The target is bis(5'-nucleosyl)-tetraphosphatase (asymmetrical) from the Bacteroidota/Chlorobiota group.

Target sequence: MVLEDRSYGFVIFRINEGEIEFLLIKHKKGHWSFPKGHKNYGESEIEAATRELEEETGLKNIDIKDESISFEEKYNYHFKQKPIKKTVKYYLGQANTREIVRPDNYEVMEYTWCDFDKAKELITFDNTIEVLEDSNKIIKSLIQ

Starting minibinder sequence: DDYELVNEETSEAKGLTIKVEKYEDDYGFIAYIVEVRKVGEEEVIAAPYIDTTYAENGNIEVIIDPETLDIEVNIKN

Co-folded model of the target and the binder:
């Protein structure tokens, strides 16, 4: 029996002095990734992603790109020796440079805005790096 | 892995048997394992997992799409 775990989040970018920057967060368990979390009762997938973004980072006035633009990561882990298949769906959102990130200091310990190369260096897991790479391609096509 | 099983409930709805196991760790993290079977059958047809740090009273909601039989488990606060 394989357990199924689903989370929803955002790739958040901004344009700072002509450069694409990504928002990364450091979880209290030490890894760097994009903000994400589980759905609450009555939420759509994008509503869950939006609420989790605000809870973890304080961002609430983002430009959500076309909802059909999304990126998935999938990976496996174990809980009580039971295998879990995790799927995370990320939407794409743009913040302006005046938005101030306020980490919750409970689940999220640090944050950074960084370019693609730095983000690729910081992100802990390869499946999350694939999301970074895919989103970067889409962002570049949107801003041309 | 510091999680301990703290509750287990089984219910029936819409021709399904739904078993919910609730786990807690020492830091206030909560995990749920849900096993869904057709009534009278042993095969698990869906096994959602969800964790959270803030599930008050430990209630969850199981939603069944009547057309696809897709099963969604959410925290109800």
């Amino acid at each position: 029996m394989v357990l199924e775990d689903r989370s929803y989040g955002f790739v958040i970018f901004r344009i700072n002095e002509g450069e694409i920057e990504f928002l990364l967060i450091k979880h209290k368990k030490g890894h760097w990734s994009f903000p994400k979390g589980h759905k609450n009762y009555g939420e759509s997938e994008i509503e869950a992603a939006t609420r989790e973004l605000e809870e973890e980072t304080g961002l609430k006035n983002i430009d959500i790109k076309d909802e059909s633009i999304s990126f998935e990561e999938k990976y496996n882990y174990h809980f009580k020796q039971k295998p879990i298949k995790k799927t995370v769906k990320y939407y794409l959102g743009q913040a302006n440079t005046r938005e101030i990130v306020r980490p919750d200091n409970y689940e999220v310990m640090e944050y950074t805005w960084c370019d693609f190369d730095k983000a690729k260096e910081l992100i802990t897991f390869d499946n999350t790096i694939e999301v970074l790479e895919d989103s970067n391609k889409i962002i570049k096509s949107l801003i041309q | 892995d510091d999680y301990e099983l703290v509750n287990e409930e089984t219910s029936e709805a819409k021709g399904l048997t739904i078993k919910v196991e609730k786990y807690e760790d020492d830091y206030g993290f909560i995990a749920y394992i849900v096993e869904v079977r057709k009534v009278g059958e042993e095969e698990v047809i869906a096994a959602p997992y969800i964790d959270t740090t803030y599930a008050e009273n430990g209630n969850i909601e199981v939603i069944i799409d009547p057309e696809t039989l897709d099963i969604e488990v959410n925290i109800k606060n």

The structures and binding effects described here may be plausible, but all are computed and none is measured.

## Tyr3Asp with Ala47Val

The first candidate pairs the binder swaps Tyr3Asp and Ala47Val, and the calculation strongly disfavors it. In the starting design, Tyr3 rests against the target's Phe79 and makes a backbone hydrogen bond to Lys80. Ala47 lies against the target's Met1 and Leu3 and pairs, backbone to backbone, with Glu4. The candidate has no reliable placement, and either the lost ring or the bulkier valine could be responsible.

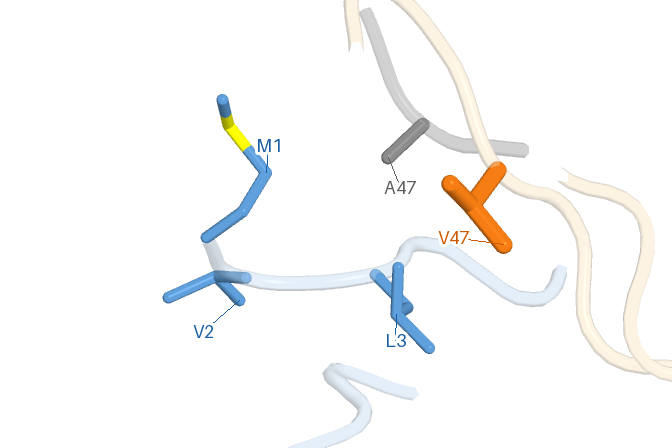
Ala47Val near the target's Met1, Val2 and Leu3, with the old side chain gray, the new one orange and target residues blue. Dashes in these pictures mark polar contacts in a single prediction; the description keeps to bonds found in a majority of the models.

## Pro48Ala with Lys76Asn

With Pro48Ala and Lys76Asn, the candidate scores level with the working design, still the starting sequence. Pro48 only grazes the target's Glu4, and alanine grazes Leu3 and Glu4. The binder's position 76 gives up a faint touch on the target's Tyr41. Both contacts are marginal, which may explain the indifference. Neither swap is kept.

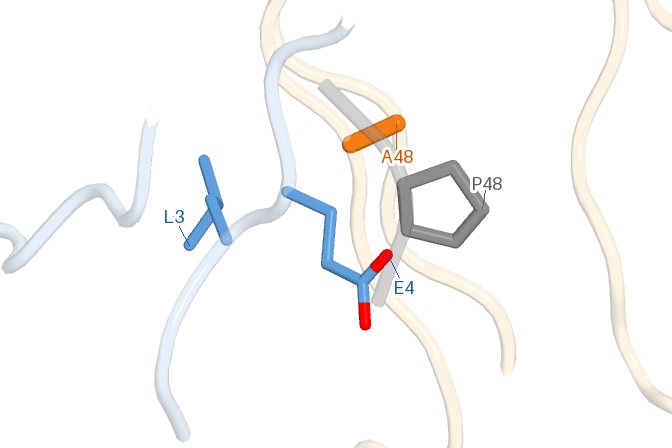
Pro48Ala beside the target's Leu3 and Glu4.

## Ala47Arg

Ala47Arg alone gives a far poorer predicted binder. The model cannot settle on a complex, so no new contacts can be read. Alanine sits where the binder's strand meets the target's, and a long, charged arginine probably fits badly beside the target's nonpolar Met1 and Leu3.

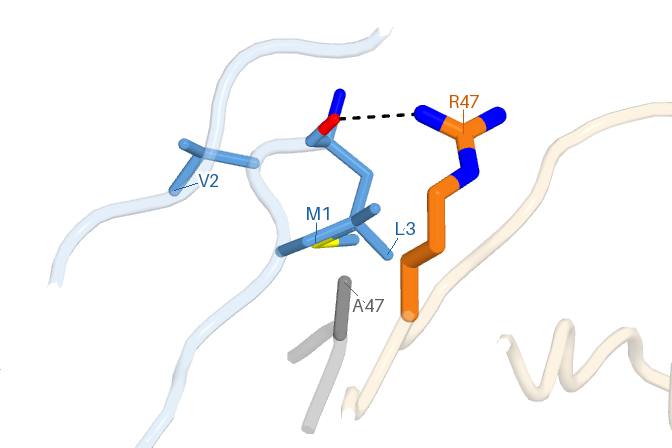
Ala47Arg with the target's Met1, Val2 and Leu3.

## Thr53Leu

Thr53Leu leaves predicted binding essentially unchanged and is not carried forward. In this binder loop, threonine contacts the target's Tyr106 and Glu107 and hydrogen-bonds to the latter. Leucine keeps both neighbors but cannot make that bond, suggesting that the hydroxyl is dispensable or that extra nonpolar contact makes up for it.

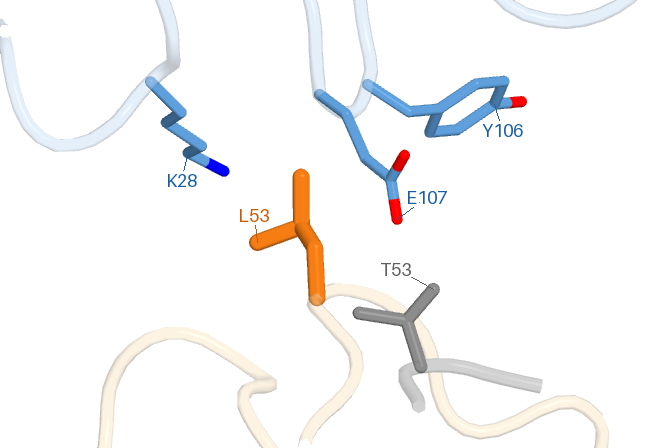
Thr53Leu among the target's Lys28, Tyr106 and Glu107.

## Glu4Trp

The Glu4Trp candidate is predicted to bind much worse. The binder's Glu4, in its first strand, has no consistent contact with the target, yet tryptophan there leaves the complex uncertain. Interface contacts do not explain this, though an effect on the binder's own fold is possible.

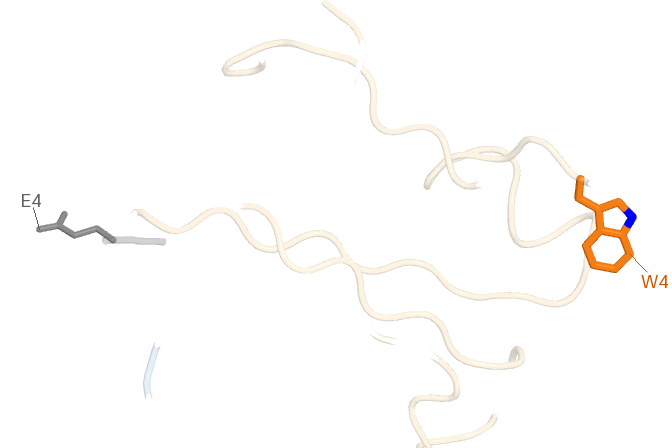
Glu4Trp laid onto the earlier design's pose, with no target residue close enough to draw.

## Ile50Thr

Ile50Thr is favored by the calculation and becomes the working design. Isoleucine, in the binder's fourth strand, presses against the target's His38, whereas the smaller, polar threonine hardly reaches it. The neighboring binder residue, Asp51, now lies against His38 and hydrogen-bonds to it through its side chain instead of its backbone. Asp51 also trades one like-charged target neighbor, Asp5, for another, Glu107. The gain may come from letting this loop settle differently.

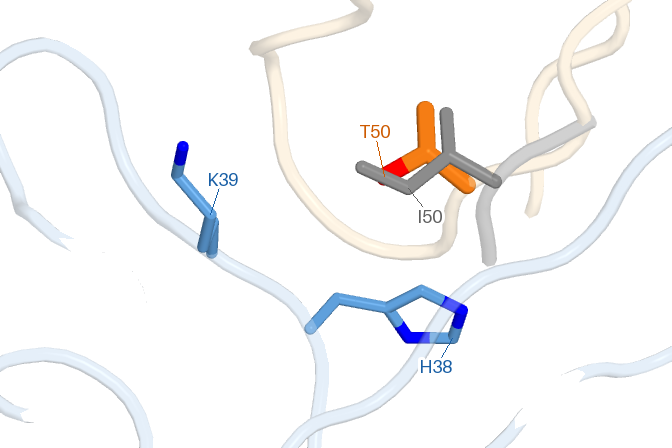
Ile50Thr beside the target's His38 and Lys39.

## Asp51Ser with Glu67Asp

Combining Asp51Ser and Glu67Asp makes the candidate far less likely to bind, by the model. No dependable complex emerges. The binder's Asp51 bonds to the target's His38 in the working design, while Glu67 has no lasting target contact. That points toward position 51, but this pair cannot separate the two swaps.

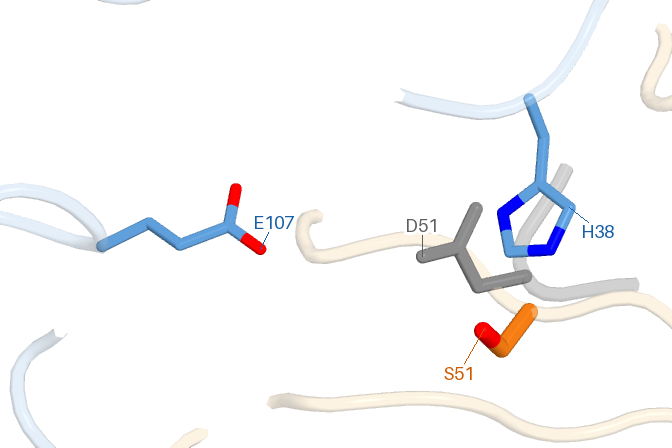
Asp51Ser near the target's His38 and Glu107.

## Thr52Asn

For Thr52Asn, the calculation shows no clear preference, so threonine stays. Both side chains hydrogen-bond from this binder loop to the backbone of the target's Lys39. Asparagine loses threonine's contact with the target's His38 but adds a hydrogen bond to Asn40, apparently an even trade.

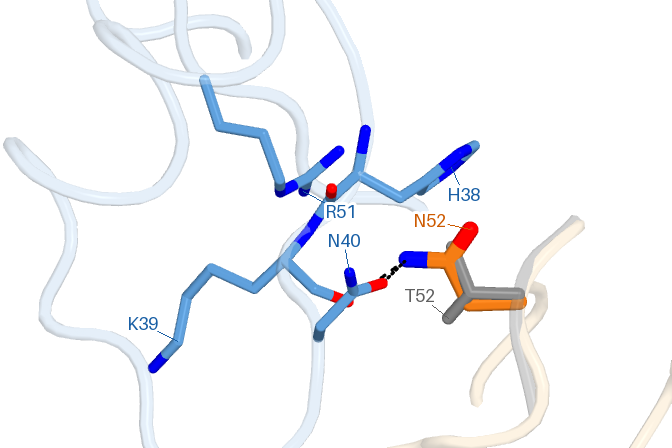
Thr52Asn among the target's His38, Lys39, Asn40 and Arg51.

## Asp51Ser

On its own, Asp51Ser scores far below the working design. The model again fails to place the binder with confidence, so Glu67Asp is not needed to explain the earlier result. Serine removes a negative charge near the target's Glu107, which might seem helpful. In this background, however, it may be unable to replace aspartate's hold on the target's His38.

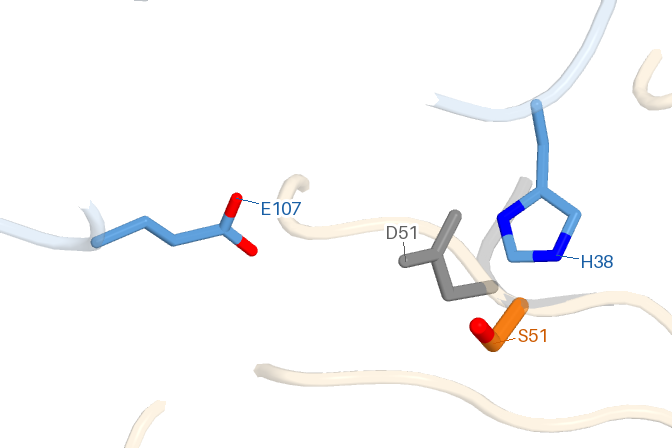
Asp51Ser with the target's His38 and Glu107.

## Glu21Ile

Glu21Ile yields a much poorer predicted binder. Glutamate, in the binder's second strand, only brushes the target's Lys82, and with isoleucine the binding arrangement is unresolved. A negative charge may be useful near that lysine, but so faint a contact hardly accounts for so large a drop.

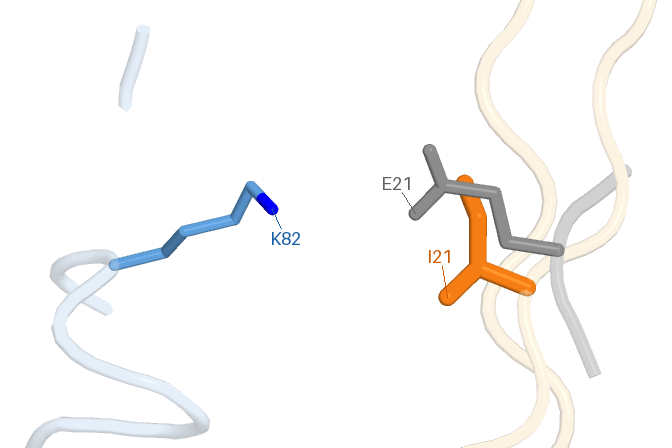
Glu21Ile laid onto the earlier design's pose, near the target's Lys82.

## Tyr54His

The Tyr54His candidate is predicted to bind worse. In the working design, the binder's Tyr54 lies along the target's Lys39, Asn40 and Tyr41, and histidine touches the same residues. The contacts alone therefore give no reason, although the smaller, more polar ring may cover this loop less well.

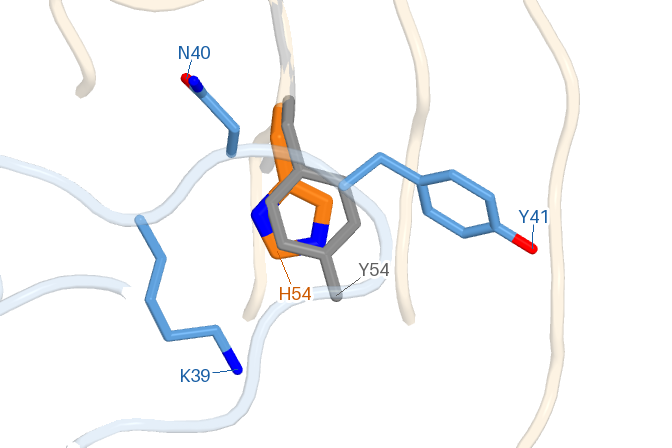
Tyr54His against the target's Lys39, Asn40 and Tyr41.

## Ala47His with Tyr54Met

Together, Ala47His and Tyr54Met are strongly disfavored by the calculation. No trustworthy complex results. One swap puts a ring where alanine meets the target's Met1 and Leu3, and the other removes a ring from the target's Lys39 to Tyr41 stretch. Either could matter, though every candidate so far that enlarges the binder's position 47 has fared badly.

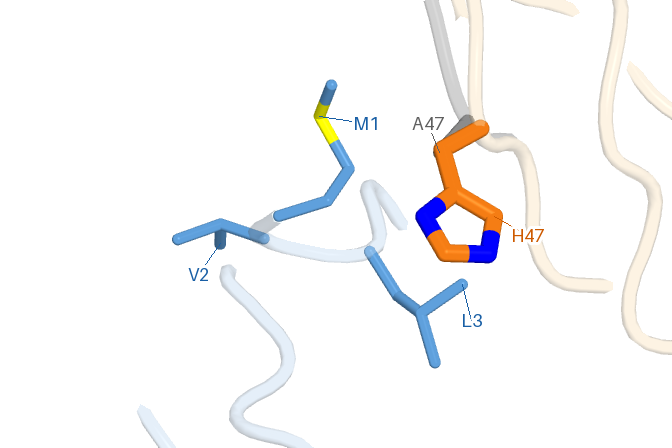
Ala47His near the target's Met1, Val2 and Leu3.

## Tyr49Glu

With Tyr49Glu, the binder is much less likely to bind, by the model. Tyr49 pairs its backbone with the target's Glu4 and sets its ring against Asp5, Phe79 and Ile84. The glutamate version has no convincing placement, probably because it strips away nonpolar contact and brings a negative charge toward the target's acidic Glu4 and Asp5.

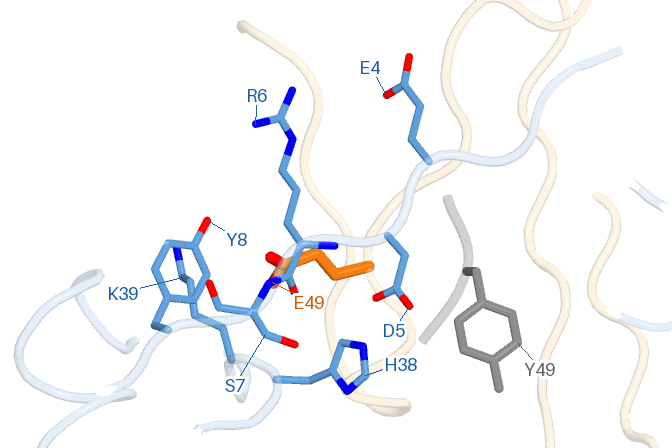
Tyr49Glu laid onto the earlier design's pose, among the target's Glu4, Asp5, Arg6, Ser7, Tyr8, His38 and Lys39.

## Pro48Met with Asp51Ser

The candidate carrying Pro48Met and Asp51Ser scores above the working design, and both swaps are kept. Met48 only skims the target's Leu3 and Glu4. Ser51 hydrogen-bonds to the target's His38 through both backbone and side chain, without aspartate's like charge near Glu107. Elsewhere, the binder's Asp25 and Glu35 gain salt bridges to the target's Lys28 and Lys82.

Asp51Ser alone is strongly disfavored, so its effect depends on context. Replacing the rigid proline may let the strand adjust so that serine fits, but Pro48Met is not tested alone.

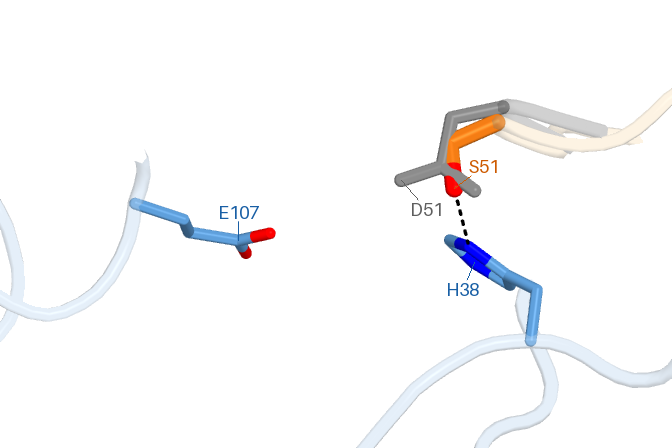
Asp51Ser beside the target's His38 and Glu107.

## Met48Ala with Glu56Asp

Met48Ala with Glu56Asp is predicted to bind far worse. Ala48 retains only a light touch on the target's Leu3. The shorter Asp56 loses glutamate's salt bridge to the target's Lys39 and just grazes Arg6. The binder's Ala47 and Tyr49 also lose their backbone bonds to the target's Glu4. That broken strand pairing may explain the drop, but it cannot be assigned to either swap.

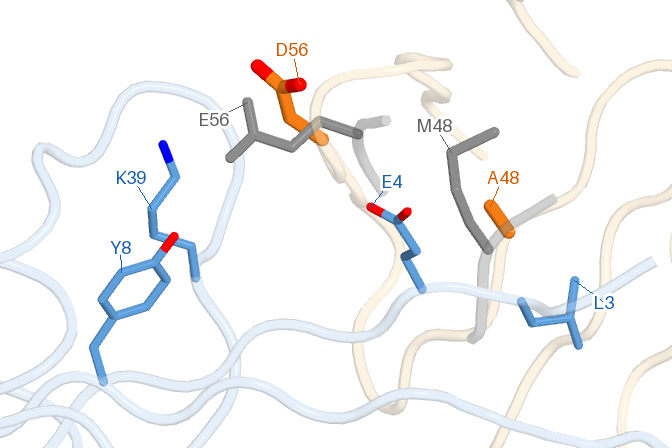
Glu56Asp and Met48Ala with the target's Leu3, Glu4, Tyr8 and Lys39.

## Thr50Ile

Thr50Ile restores the original residue and scores far below the working design. Isoleucine again presses on the target's His38, while the binder's Tyr49 and Thr52 lose contact with that histidine and Ser51 loses its side-chain hydrogen bond. As with the opposite swap, bulk at position 50 seems to keep neighboring residues from engaging His38.

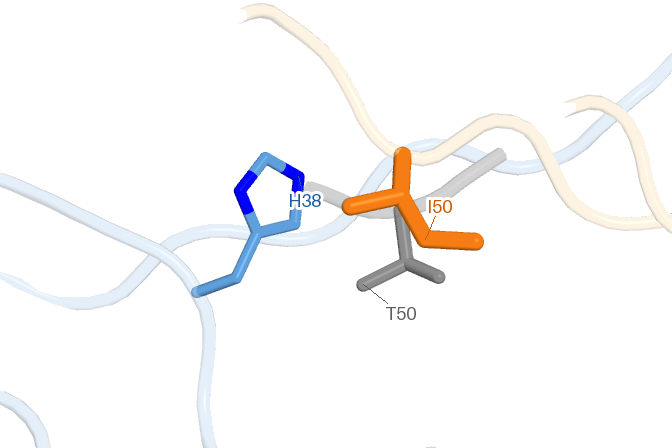
Thr50Ile next to the target's His38.

## Asn57His

Asn57His gives a better predicted binder and is kept. Asparagine, in the binder's fifth strand, merely rests against the target's Glu4, while histidine hydrogen-bonds to it, a plausible source of the gain. Meanwhile the binder's Glu35 exchanges its salt bridge with the target's Lys82 for contact with Met1.

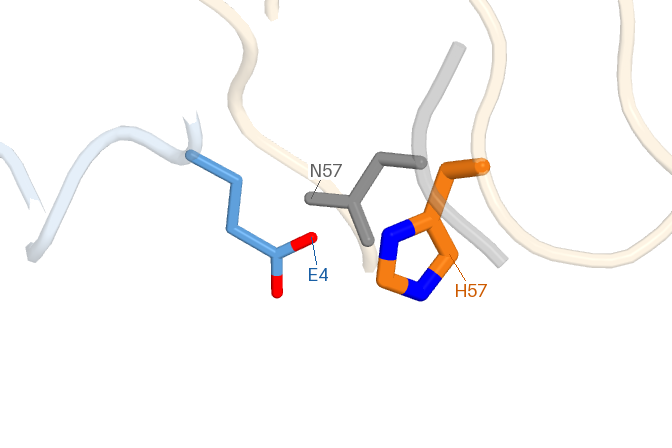
Asn57His beside the target's Glu4.

## What the predictions favor

The best design overall carries Pro48Met, Ile50Thr, Asp51Ser and Asn57His. It is predicted to bind far better than the starting design, with a confidently modelled interface.

Final sequence: DDYELVNEETSEAKGLTIKVEKYEDDYGFIAYIVEVRKVGEEEVIAAMYTSTTYAEHGNIEVIIDPETLDIEVNIKN

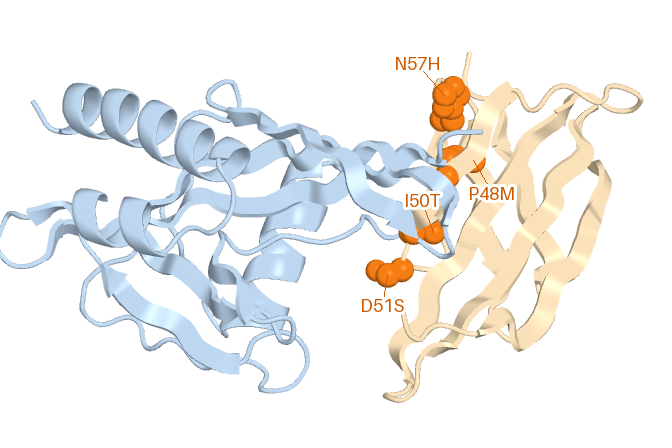
The final complex, with the target pale blue, the binder pale orange and side chains that differ from the start as orange spheres.

The predictions favor a binder strand that pairs with the backbone of the target's Glu4, with a small alanine at binder position 47 and an aromatic tyrosine at 49. The binder's Tyr3, Tyr23, Ala31 and Ile33 join Tyr49 around the target's Phe79, while His57 offers Glu4 a hydrogen bond.

Around the target's His38 and Lys39, they favor compact polar residues on the binder: threonine at 50, serine at 51 when Met48 accompanies it, and threonine or asparagine at 52. Tyrosine is preferred to histidine at binder position 54, along the target's Lys39 to Tyr41. The binder's Asp25 and Glu56 complement the target's Lys28 and Lys39, though neither is tested alone.

The predictions argue against bulk at binder position 47, an acid at 49, isoleucine at 50 and serine at 51 while Pro48 remains. They also disfavor Glu4Trp and Glu21Ile, so a binder residue with little target contact is not necessarily free to change.